Biochemist: The target is a DUF1795 domain-containing protein from Alphaproteobacteria, with this sequence: MKRVVSSIVAGLTMVTAAQAQDHVDGVYDGREIPGWVYSEEGAEAVGLPTWYPEGGAFAGANCNLETVALSASSQEWLEAFYAANPATVGAQLEASGVDWRQGYLTEVVSLHGRPAMRNLWAGAHEGQGFEAMMVSISGAEHLVIVRCSIQTGYLLPALQAFYQFARDIEIETAAPE

The starting design is a 63-residue minibinder: MEDPSEKTIVIFALIFFAITRLYFRLILNLNDDDDIDEIIEETKDEFKKAYDKAMDYWDKKNQ

Predicted complex (target, then binder):
Amino acid sequence: MKRVVSSIVAGLTMVTAAQAQDHVDGVYDGREIPGWVYSEEGAEAVGLPTWYPEGGAFAGANCNLETVALSASSQEWLEAFYAANPATVGAQLEASGVDWRQGYLTEVVSLHGRPAMRNLWAGAHEGQGFEAMMVSISGAEHLVIVRCSIQTGYLLPALQAFYQFARDIEIETAAPE
Amino acid sequence: MEDPSEKTIVIFALIFFAITRLYFRLILNLNDDDDIDEIIEETKDEFKKAYDKAMDYWDKKNQ
């Protein structure tokens, strides 16, 4: 049975708020990401470790990070993404009646010597729109999910910086001995 | 034109979190065995809790 969903769901909101940190030994290290500054206030407000661009670049841009304990293989997760029909999932999201919009740009990339999924998104809340990038990176014993967002119209100028954040955060990719 | 406030940035982050959580649950629930309505309702409940917590944080910060 393929149960990746349970691990992701269990890790979303309740645990990380009290334990948000710019690094976790054996998982990730975001203490020195060029061009990005960790924010304790942002992390407290979001409930996840959060970074903003240095010096106010790309006003409105932010990235946060979630980790989900996972089996040593992320292959089931990647296979589910490959098996999914994006139009079908998008229709299910729209039928849900939520005020959100799905992005359709899904691709498999290589980051940290590991397979990763990159998705681009657009959404809105109460008339204010956002655009965003999500990257899900398989680590040694954790899935690392990077989410970066900015207001509508500004993703393209910021996209290289968002991807650089996901590329340059340090991720533990070797199993402990 | 307008730079977004810190509150708006946090709201965007939380909405994106909720959307992607729902997306993951729907993607990974590929078989026929599911209570998709329950998945959607659970995700809405979790978003509401996180949203209310974030709004309470900003209320306290502004006194």

How does it sit?

Structural biologist: Its first helix lies across the target's strands, with binder Phe16 among target Trp121, Phe130, Met134 and Arg147, and binder Thr20 hydrogen-bonded to that arginine. The second helix adds peripheral contacts, including a salt bridge from binder Lys61 to target Glu41. All structures here are predicted, and every binding outcome is computed from them rather than measured.

Biochemist: The first step is R21K/L28I/L30V. Binder Arg21 touches target Leu12, Leu28 meets target Val5 and Ile8, and Leu30 meets target Ala84. What happens?

Structural biologist: The replacements are predicted to be neutral, so the start remains the running best. Lys21 forms a salt bridge with target Glu66, Ile28 shifts to target Val9, and Val30 loses steady contact. Gains and losses may cancel.

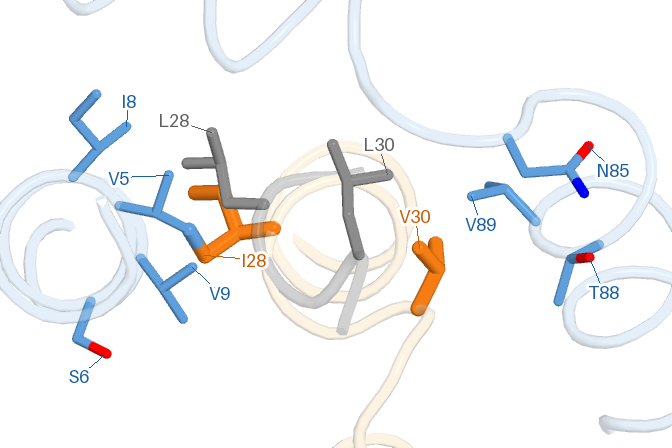
L28I and L30V near target Val5, Ile8, Val9 and Val89, with old side chains gray, new ones orange and target residues blue. In every panel, a dashed line is a polar contact in that particular model; the text goes by what most predictions agree on, which may be fewer bonds.

Biochemist: What about P4K/I19L/E46K? Binder Pro4 rests against target Gly60 and Gln151, Ile19 against target Trp100, Trp121 and Phe130, and Glu46 has no regular partner.

Structural biologist: Computed binding goes down sharply, and the set is dropped. The binder cannot be placed reliably, so there are no new contacts to interpret. Losing proline's rigidity or reshaping position 19 could matter, but neither is isolated.

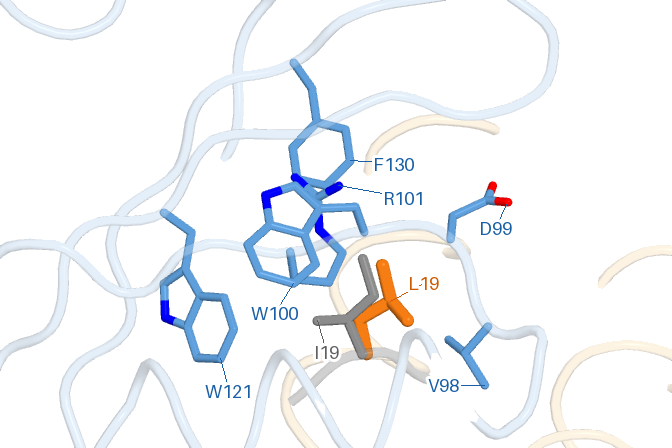
I19L beside target Trp100, Trp121 and Phe130.

Biochemist: And W58Y? Binder Trp58, in the second helix, only grazes target Ala45.

Structural biologist: The modelled interaction gets stronger, making this the running best. Tyr58 settles against Ala45, and neighboring binder Tyr57 gains a hydrogen bond to target Glu41, although binder Ile11 leaves target His125. The smaller ring probably fits better against this target helix.

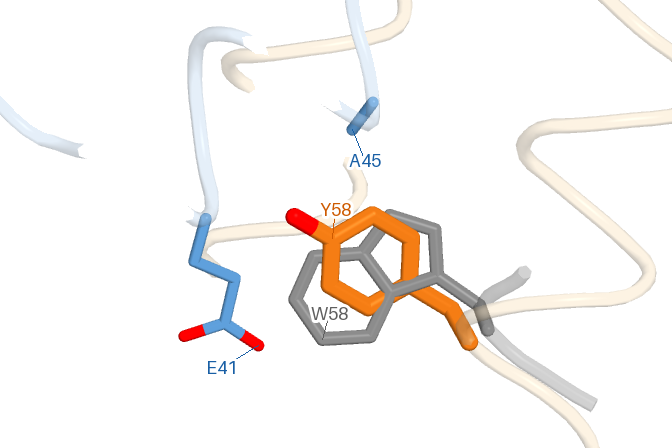
W58Y with target Glu41 and Ala45.

Biochemist: Next is F16Y. Binder Phe16 is surrounded by target Trp121, Phe130, Ala132, Met133, Met134 and Arg147.

Structural biologist: That brings a large predicted loss, with no dependable binding geometry, and Phe16 stays. Tyrosine adds only a hydroxyl, but this largely nonpolar pocket may offer no suitable partner for one at the ring's tip.

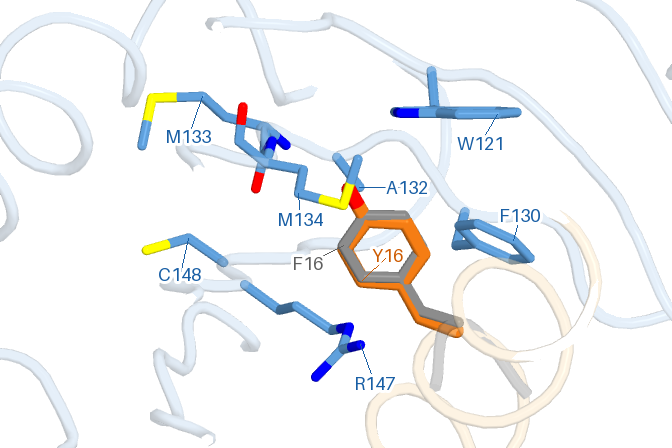
F16Y among target Trp121, Phe130, Met134 and Arg147.

Biochemist: How does I9L fare? Binder Ile9, early in the first helix, contacts target Tyr52, Gly60 and Asn62.

Structural biologist: It scores far below the running best and is discarded. The placement becomes uncertain, so contacts cannot explain why. Leucine has the same volume but branches farther from the backbone, which suggests that shape matters here.

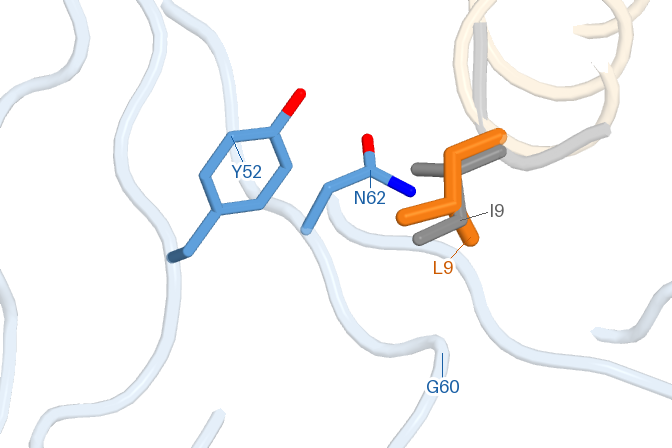
I9L with target Tyr52, Gly60 and Asn62.

Biochemist: Take T20V. Binder Thr20 lies against target Trp121 and Met134 while hydrogen-bonding to Arg147.

Structural biologist: The modelled interaction gets much weaker, and no trustworthy arrangement emerges, so Thr20 stays. Valine has nearly the same shape, with a methyl in place of the hydroxyl. The likely cost is leaving the target's arginine without its partner.

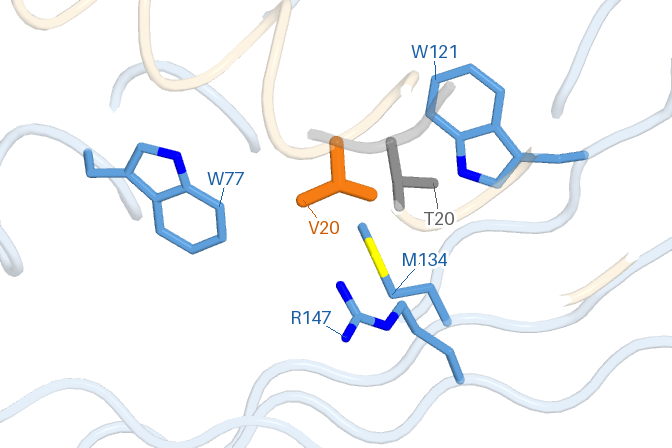
T20V near target Trp121, Met134 and Arg147.

Biochemist: Now F17I/I19A/F24L, all in the first helix. Binder Phe17 touches target Leu48, Glu66 and Arg147; Ile19 touches target Trp100 and Trp121; Phe24 touches target Phe81, Met134 and Ile145.

Structural biologist: Computed binding goes up substantially, and all three enter the running best. Ile17 keeps Leu48 and Arg147, Ala19 keeps Trp100, and Leu24 keeps Phe81 and Met134. Binder Tyr23 gains target Leu93 and Ile11 regains target His125, though Phe12 and Ala13 lose contacts and binder Arg21 approaches the like-charged Arg147. Less bulk may let the helix seat better, but no single replacement can take the credit.

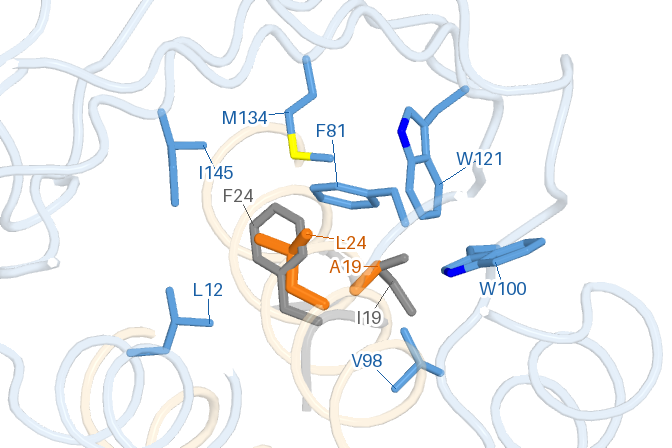
F24L and I19A with target Phe81, Trp100, Trp121, Met134 and Ile145.

Biochemist: What does T20S/K53N/Y57F do? Binder Thr20 still bonds to target Arg147, Lys53 brushes target Glu44, and Tyr57 leans on target Ala45.

Structural biologist: Computed binding holds level, and the set is not adopted. Ser20 preserves the arginine bond, Asn53 hydrogen-bonds to the backbone of Glu44, and Phe57 spans target Glu41, Glu44 and Ala45. Threonine's hydroxyl seems to matter more than its methyl.

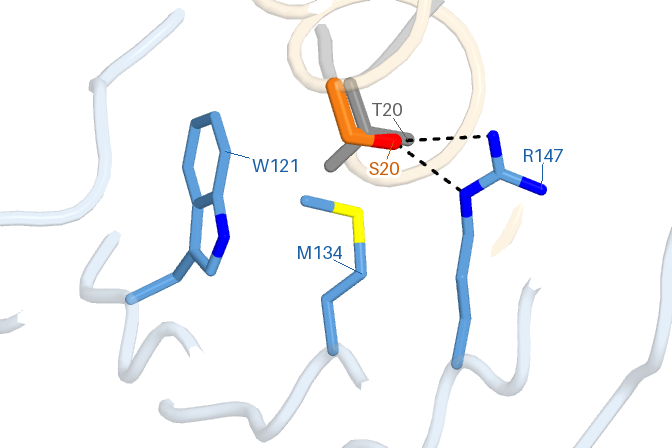
T20S with target Trp121, Met134 and Arg147.

Biochemist: Consider P4Y/I15H/K44N/A54W. Binder Pro4 meets target Gly60 and Gln151, and Ile15 meets target His125 and Phe130. Lys44 and Ala54 lightly touch target Ser96 and Ala45, respectively.

Structural biologist: The combination is predicted to be deleterious and is set aside. Tyr4 retains only Gln151, His15 trades Phe130 for target Trp100, Asn44 bonds to the backbone of Ser96, and Trp54 rests on Ala45. Binder Phe16 also exchanges Phe130 for Trp100, while Asp3 and Val10 lose contacts. The new interactions may not repay the disturbed nonpolar packing, though the responsible replacement is unclear.

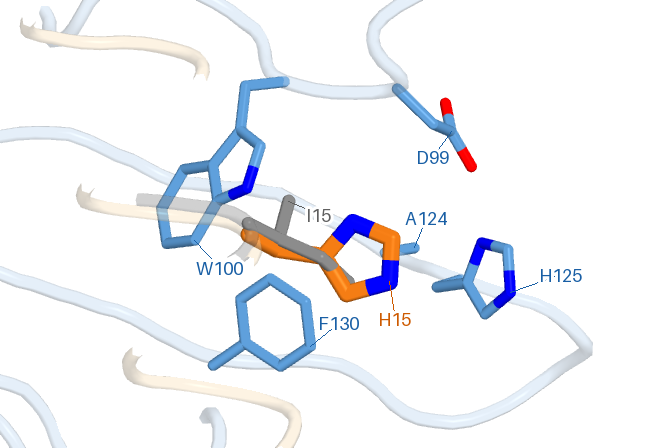
I15H near target Trp100, His125 and Phe130.

Biochemist: And L14V, where binder Leu14 sits against target Val46?

Structural biologist: It scores about level with the running best, so Leu14 remains. The shorter valine hardly reaches Val46, but binder Ala13 picks up that contact, perhaps compensating. Farther away, binder Leu30 loses target Val89.

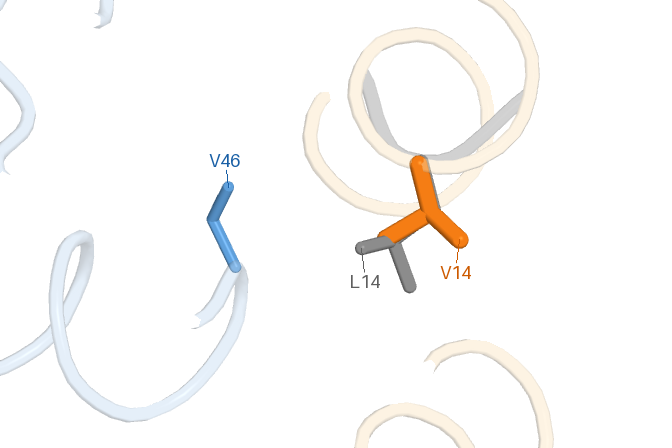
L14V beside target Val46.

Biochemist: Then comes I9V/R21K/R25K/E42A. Binder Ile9 touches target Gly60 and Asn62, and Arg21 pairs with target Glu66 near Arg147. Arg25 lies along target Val9, Leu12 and Thr13, bonding to Leu12's backbone, while Glu42 skims Thr13.

Structural biologist: The modelled interaction gets weaker, so none is kept. Val9 in the binder retains its partners, and Lys21 keeps the salt bridge without the nearby like charge. Lys25, however, loses the backbone bond and most of its packing, and Ala42 has no lasting contact. Losing arginine's reach at 25 is a plausible cause, though it is not isolated.

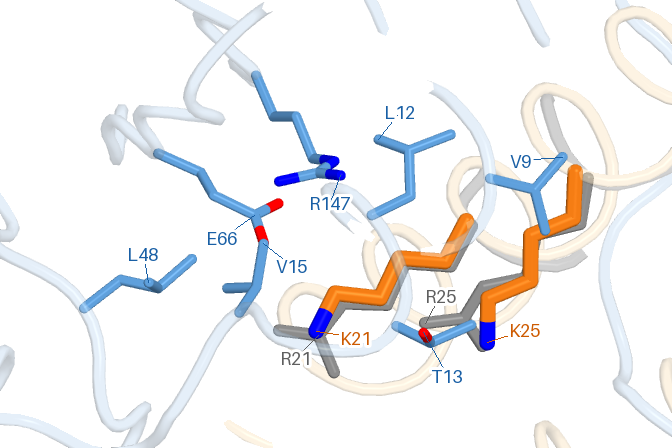
R21K and R25K with target Val9, Leu12, Thr13, Glu66 and Arg147.

Biochemist: What about I36V? Binder Ile36, in the second helix, makes only glancing contact with target Gln92.

Structural biologist: The prediction is essentially unchanged, and Ile36 stays. Valine sits more closely against Gln92, but this peripheral contact apparently contributes little.

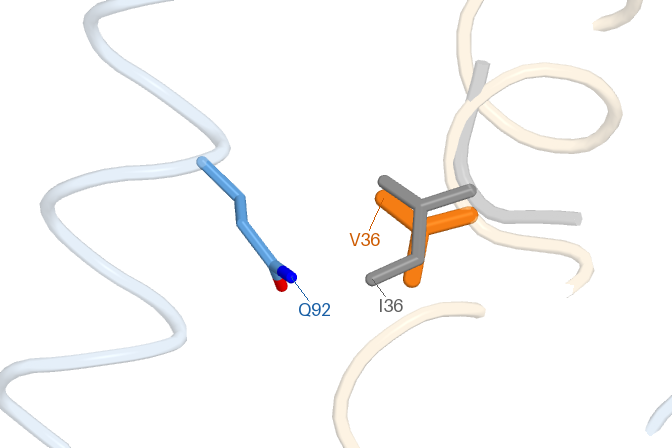
I36V beside target Gln92.

Biochemist: And E41Q? The binder's own Glu41 has no consistent contact with the target.

Structural biologist: It is predicted to be neutral and is not carried forward. Glutamine finds no partner either, so the charge here probably matters little. Binder Leu28 loses target Trp77, with no evident link to the replacement.

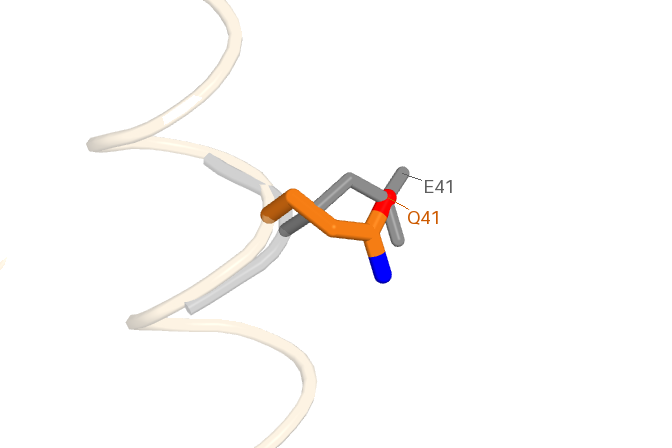
E41Q, with no target residue near enough to be drawn.

Biochemist: Next, F12M/F16W/T20S/Y57F. Binder Phe12 contacts target Gln128, Gly129 and Phe130, and Phe16 occupies the pocket by target Trp121 and Met134. Thr20 bonds to target Arg147, and Tyr57 touches target Ala45.

Structural biologist: This gives a predicted gain and becomes the running best. Trp16 keeps the pocket contacts, adds target Ser149, and hydrogen-bonds to the backbone of target Met133 and Cys148. Met12 reaches target Ile150 and Gln151, Ser20 holds Arg147, and Phe57 spreads across target Glu41, Glu44 and Ala45.

T20S and Y57F appeared in an earlier neutral set, which points toward positions 12 and 16 without separating them. Given tyrosine's result, the pocket seems to accept extra bulk if the polar group is suitably placed, as tryptophan's ring NH may be.

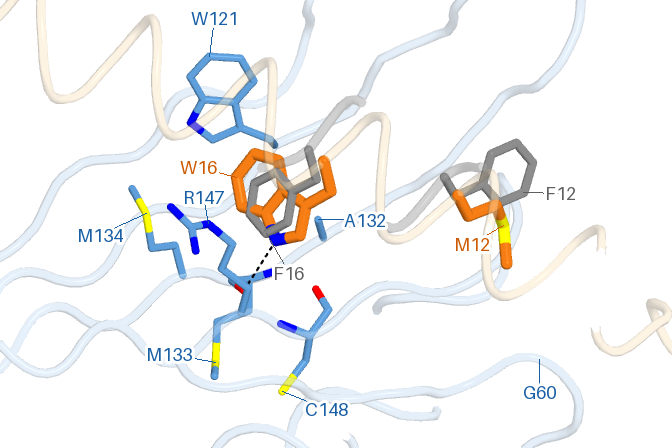
F16W and F12M with target Trp121, Met133, Met134, Arg147 and Cys148.

Biochemist: How about S20P/L22A/L28V? Binder Ser20 touches target Met134 and bonds to Arg147, Leu22 meets target Leu93, and Leu28 meets target Ile8.

Structural biologist: Computed binding goes down steeply, leaving no credible model of the complex, and the set is dropped. Proline removes the hydroxyl and tends to break helices, making it the likeliest cause, although shortening both leucines could contribute.

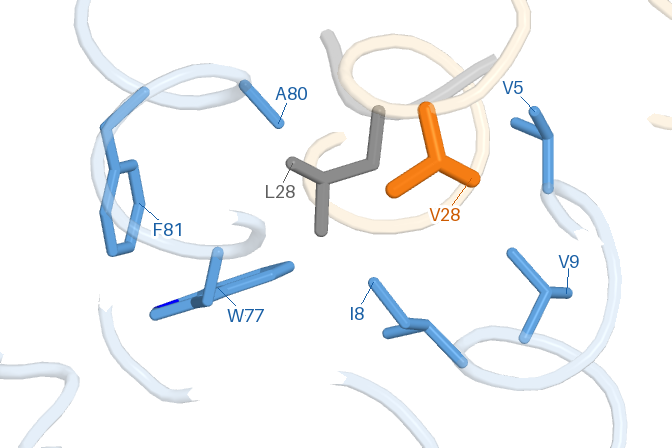
L28V near target Val5, Ile8, Val9 and Phe81.

Biochemist: What follows from D32Q? Binder Asp32, in the loop between the helices, has no stable target partner.

Structural biologist: There is no appreciable predicted gain or loss, so Asp32 remains. The longer glutamine reaches target Val5, but a contact at this edge seems to add little.

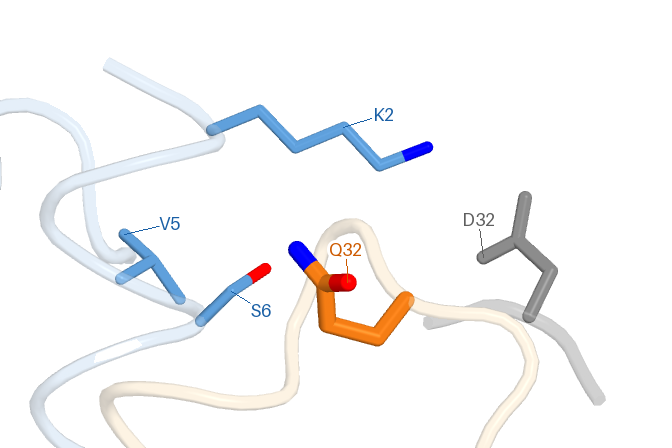
D32Q near target Lys2, Val5 and Ser6, with the old binder overlaid on the new pose.

Biochemist: And S20Q? Binder Ser20 again starts against target Met134, bonded to Arg147.

Structural biologist: It scores far below the running best, and serine stays. Gln20 still bonds to Arg147 and adds contact with target Trp121, but binder Trp16 loses its bond to the Met133 backbone. Binder Ile11 loses target Gln128, and Met12 trades target Gln151 for Ser149. The longer side chain probably nudges the helix out of position, so hydrogen bonding alone appears insufficient.

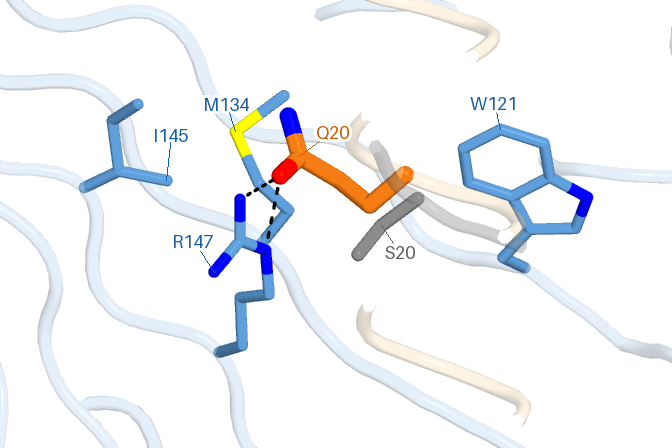
S20Q among target Trp121, Met134, Ile145 and Arg147.

Biochemist: Which design comes out best overall?

Structural biologist: The one carrying F12M/F16W/F17I/I19A/T20S/F24L/Y57F/W58Y. It scores far above the start, with a confidently predicted interface, and its sequence is: MEDPSEKTIVIMALIWIAASRLYLRLILNLNDDDDIDEIIEETKDEFKKAYDKAMDFYDKKNQ

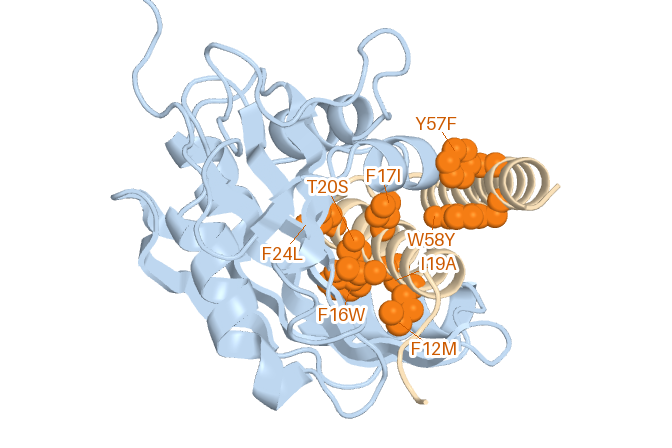
The whole final complex, with the target pale blue, the binder pale orange and side chains that differ from the start as orange spheres.

Biochemist: What does this target want from a binder?

Structural biologist: The predictions favor a helix anchored by an aromatic residue at binder position 16, with tryptophan able to reach the backbone of target Met133 and Cys148. Position 20 suits a small hydroxyl side chain, serine or threonine, facing target Arg147. Isoleucine is favored at 9, against target Tyr52, Gly60 and Asn62, and tyrosine at 58, beside target Ala45.

Around those anchors, the models favor slimmer nonpolar side chains on the binder: Met12, Ile17, Ala19 and Leu24, though that evidence comes from combined replacements. Binder Pro4, Ile15 and Arg25 look worth keeping, with the same caveat, while positions 14, 32, 36 and 41 tolerate conservative changes.

The predictions argue against tyrosine at 16, leucine at 9, and valine, glutamine or probably proline at 20. At these positions, even a chemically similar replacement can bring a large predicted loss.